Editing a minibinder against a Cytophagales protein

The target was a restriction endonuclease domain-containing protein from Cytophagales.

Target sequence: MEVTDKPKRPAPTPEQRQRRAERAKLLKSLVYEMWDGKPVYYAGYQDVLGGTKTVEQLTSSSILQSFLASRLIIHLSSILDTAVYAVLGNEIGVQFKKGDWRACDVAVFDLKTLEGQDETKYAWVPPKVALEIDTKADMSRFDEPFEYYEQKTSKLLEFGVEKVIWLFTKSKKVWIAEPGKDWVIRDWNQPVDVLPDCRFVPEELIASSKK

Starting binder sequence: DDDDDDDRRRRFRRLAKGYTHGREITIDLANVPAGVDDLDVAFDAADEFGPNYEVRLDPANRKIIIRRRDDD

Every verdict on binding here, like every structure, came from computation rather than measurement.

Mutant 1. When E54W was introduced into the starting binder, our first working design, predicted binding declined sharply. E54, on the binder's second strand, had rested against target V184 and formed a salt bridge with target R186. With tryptophan, the binder could not be placed reliably, so we could only suspect the lost charge or the added bulk.

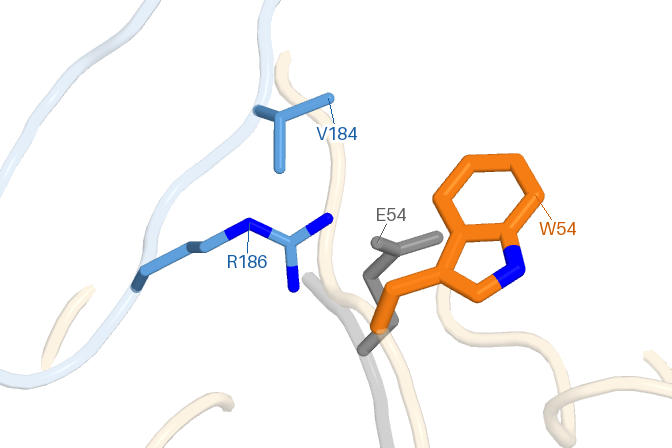
E54W near target V184 and R186, with the old side chain gray, the new one orange and target residues blue. Only one of the repeated predictions is pictured each time, with dashes for its possible hydrogen bonds; the text follows the consensus of the predictions, so the two can differ.

Mutant 2. R69E behaved, in the prediction, as a binder about equivalent to the working design, and was not kept. This loop arginine had sat near the like charge of target R186, which the glutamate only grazed. Removing a possible repulsion without forming a salt bridge apparently bought little.

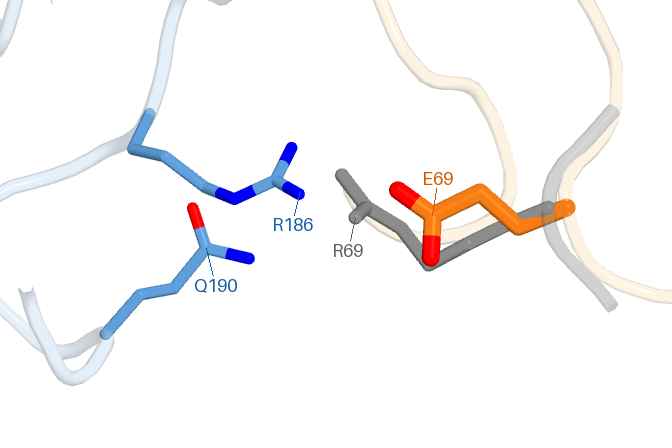
R69E with target R186 and Q190.

Mutant 3. Should R56T be made, the forecast ran, recognition of the target would continue essentially unaltered. On the second strand, threonine lay against target D182 and V184 just as arginine had, suggesting that a short side chain sufficed. Next door, binder L57 traded its packing against target I185 for target W183. R56 stayed.

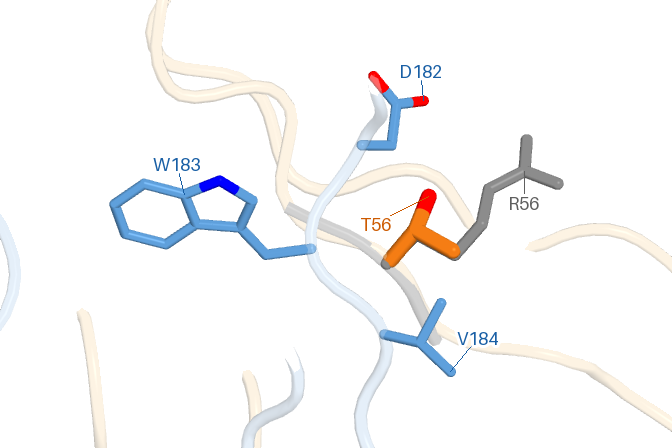
R56T beside target D182, W183 and V184.

Mutant 4. For predicted binding, E54T was very harmful. Glutamate's contacts with target V184 and R186 gave way to a complex too uncertain to interpret. Threonine is small and generally comfortable in strands, so bulk alone could not explain this position's sensitivity. Glutamate's reach or charge seemed more relevant.

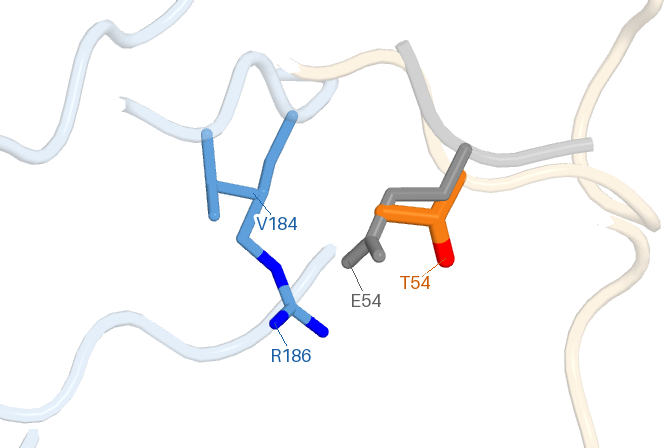
E54T with target V184 and R186.

Mutant 5. P59Y was likely a setback for computed binding. The loop proline had leaned on target W183, whereas tyrosine met target E150 and hydrogen-bonded to it. Elsewhere, binder L29, D38 and L39 lost their packing against target F146, E144 and Y149, respectively. The new bond probably could not repay those scattered losses.

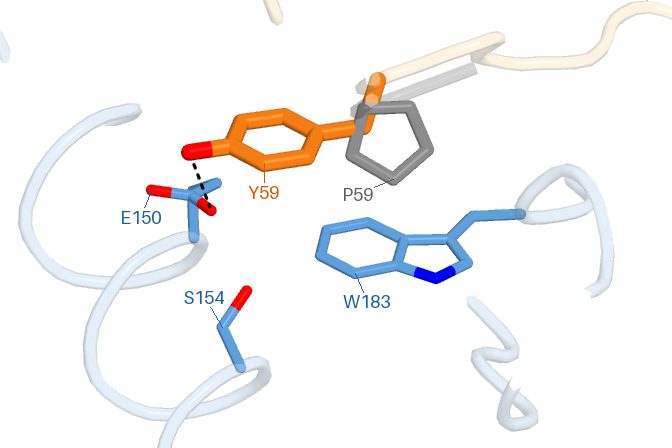
P59Y among target E150, S154 and W183.

Mutant 6. Taken alone, D37E was predicted to bind less tightly than the working design. Despite the like charge of target E144 nearby, this loop aspartate had nestled against target P145 and hydrogen-bonded to the backbone of target F146. Glutamate merely brushed E144 and P145. With the charge unchanged, the extra methylene presumably spoiled the bond's geometry.

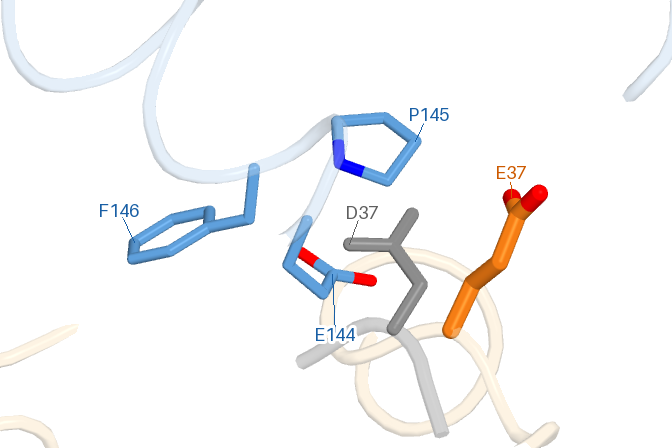
D37E beside target E144, P145 and F146.

Mutant 7. When D37I went into the working design, modelled binding fell steeply, and no trustworthy arrangement of the two proteins emerged. Isoleucine removed the negative charge near target E144, but its side chain could not hydrogen-bond to the backbone of target F146. Both replacements thus pointed to a need for a short, precisely placed acceptor.

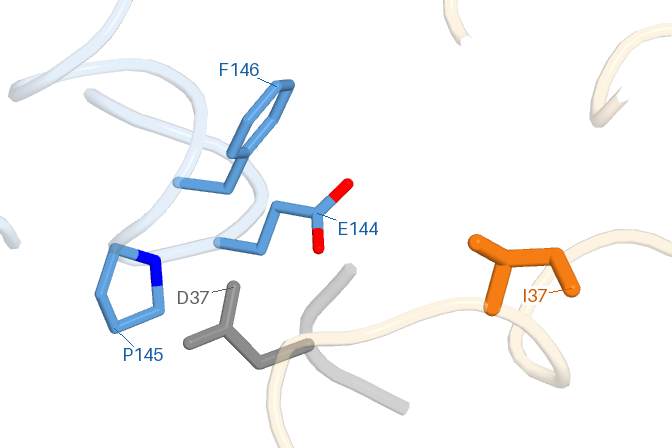
D37I overlaid on the earlier design's pose, with target E144, P145 and F146.

Mutant 8. E54P behaved as a severely compromised binder in the prediction, leaving no dependable complex to inspect. Proline removed the side chain that had reached target V184 and R186. It also lacks a backbone NH and restricts the chain, so it may have distorted the strand that paired with the target.

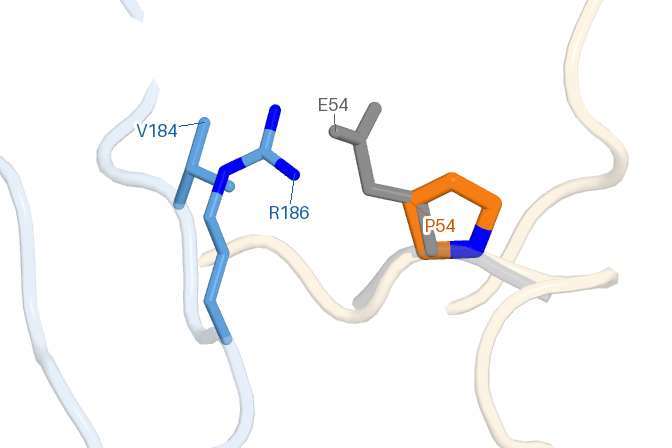
E54P near target V184 and R186.

Mutant 9. Were F43L to be made, recognition was expected to deteriorate badly. From the binder's second helix, F43 had touched target F168, S171, K173 and I185. The mutant's position on the target was unresolved. Since leucine is also hydrophobic, this patch probably needed the size or flat face of the ring.

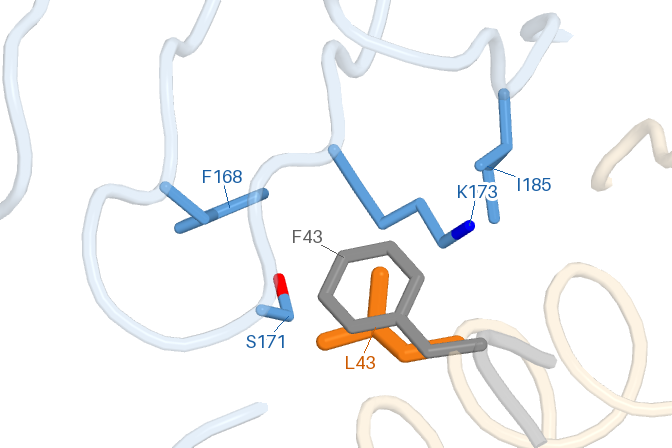
F43L among target F168, S171, K173 and I185.

Mutant 10. For modelled binding, V55F was highly damaging. V55, on the second strand, had both packed against target I185 and joined it through a backbone-to-backbone hydrogen bond. No convincing complex was found with phenylalanine, whose ring may have held the two strands too far apart to pair.

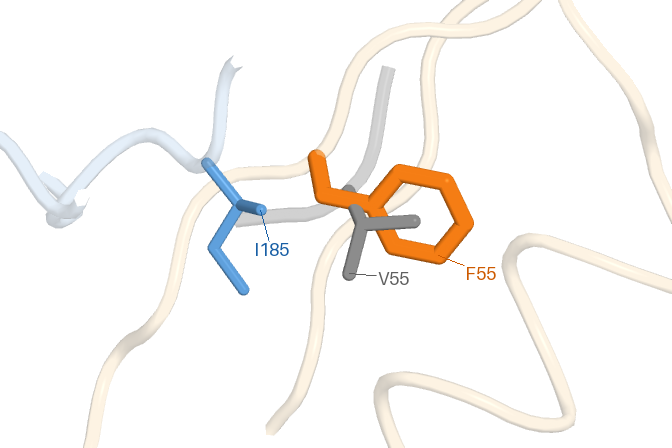
V55F superimposed on the earlier design's pose, with target I185.

Mutant 11. L57I was likely an improvement in predicted binding, and it became the working design. At this second-strand position, both isomers pressed against target F146, W175 and I185 and kept a backbone hydrogen bond with target W183. The contacts therefore did not explain the gain, although isoleucine's preference for strands may have contributed.

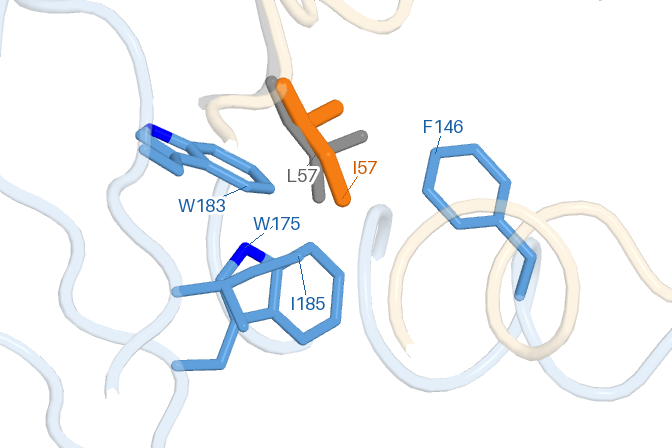
L57I with target F146, W175, W183 and I185.

Mutant 12. As the sole edit to the new working design, L39F was expected to bind far less tightly. On the second helix, phenylalanine met the same target residues as leucine: F146, Y149, F168 and W175. Those partners offered no explanation, but perhaps this aromatic pocket fitted leucine too closely to take a rigid ring comfortably.

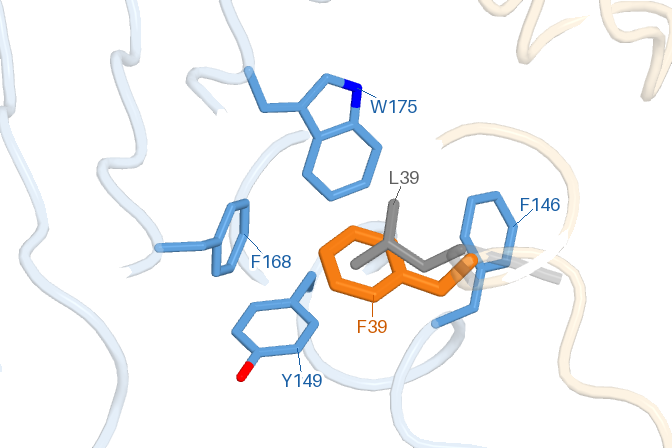
L39F among target F146, Y149, F168 and W175.

Mutant 13. When A42W was introduced, predicted binding dropped a long way. A42, also on the second helix, had made only glancing contact with target I185, and the mutant had no clear placement. Light contact need not mean spare room, and tryptophan may have crowded the interface or the binder's own fold.

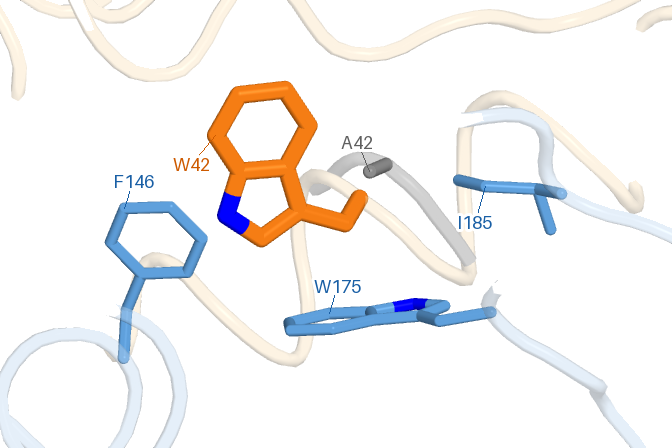
A42W near target F146, W175 and I185.

Mutant 14. L29Y came out of the calculation as a weaker binder. Both leucine and tyrosine reached target F146 from a loop, and binder I57 even gained packing against target W183. The contacts left the decline unexplained, though tyrosine's size or polar hydroxyl could have been unwelcome.

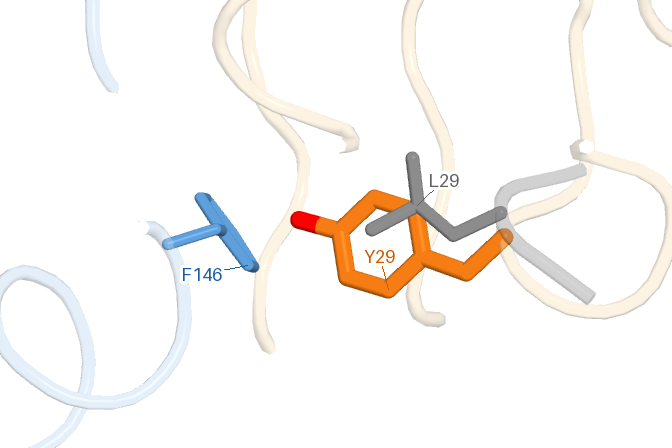
L29Y beside target F146.

Mutant 15. Should I57Y be made, the prediction said, recognition would improve, and this edit was carried forward. Tyrosine retained the packing against target F146 and W175 and the backbone bond with target W183. It left target I185, settled against target W183 and E150, and hydrogen-bonded to E150. Binder R62, on the third strand, also gained a salt bridge with E150. A ring with a polar tip plausibly suited this boundary between aromatic and charged surface.

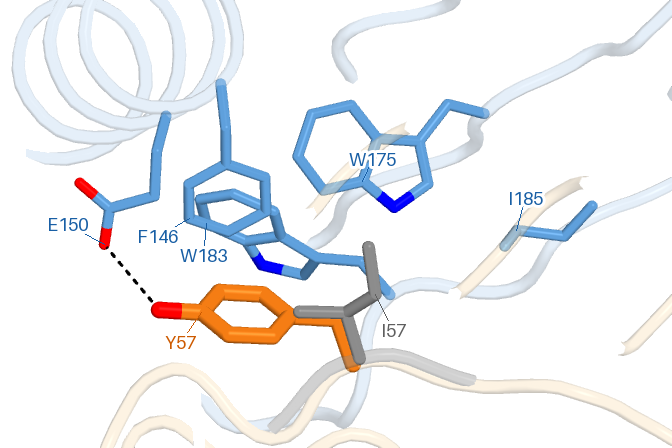
I57Y with target F146, E150, W175, W183 and I185.

Mutant 16. For predicted binding, P51A was of little consequence, and it was not retained. Neither residue made lasting contact with the target from this loop. Binder E54 did lose its salt bridge with target R186, a caution against attributing the earlier sensitivity of E54 entirely to that bridge.

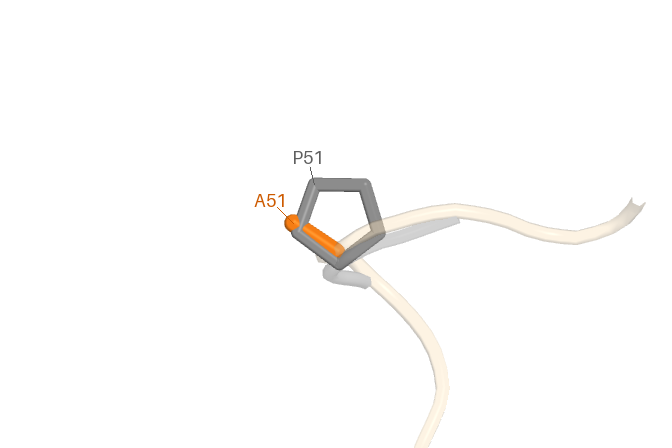
P51A, with no target residue close enough to be drawn.

The best design overall was mutant 15: DDDDDDDRRRRFRRLAKGYTHGREITIDLANVPAGVDDLDVAFDAADEFGPNYEVRYDPANRKIIIRRRDDD

It differed from the start only by L57Y, reached by way of isoleucine. It was predicted to bind far better than the starting binder, with a confidently modelled interface.

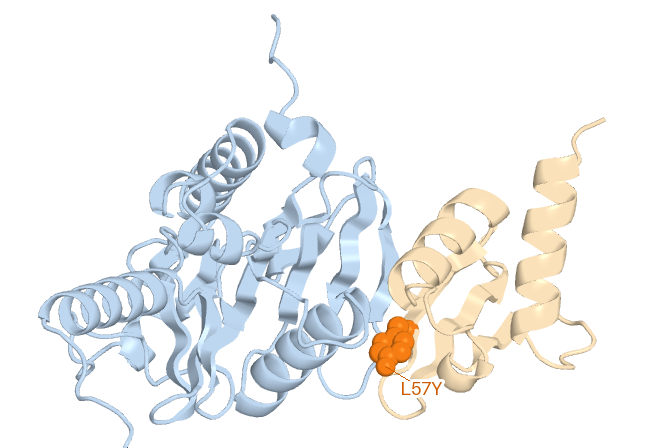
The whole final complex, with the target pale blue, the binder pale orange and the L57Y side chain as orange spheres.

So what did this target want? The predictions favored a binder strand paired, through the backbones of positions 55 and 57, with target I185 and W183. Compact valine suited 55, while 57 did best with tyrosine, joining the target's aromatic cluster to its E150, where binder R62 supplied a positive charge. On the binder's second helix, they favored leucine at 39 in the aromatic pocket, phenylalanine at 43 against target F168, and a small residue at 42. They also preferred binder L29 against target F146, the short binder D37 at that residue's backbone, and glutamate at binder position 54, near target R186.

The edits to avoid, by these predictions, were larger aromatics at binder positions 29, 39, 42, 55 and 59, loss of the ring at 43, and replacement of D37 or E54. Binder positions 51, 56 and 69 tolerated the edits tried but offered no gain. Added bulk was favored only at 57, where it preserved the strand pairing and came with new polar contacts.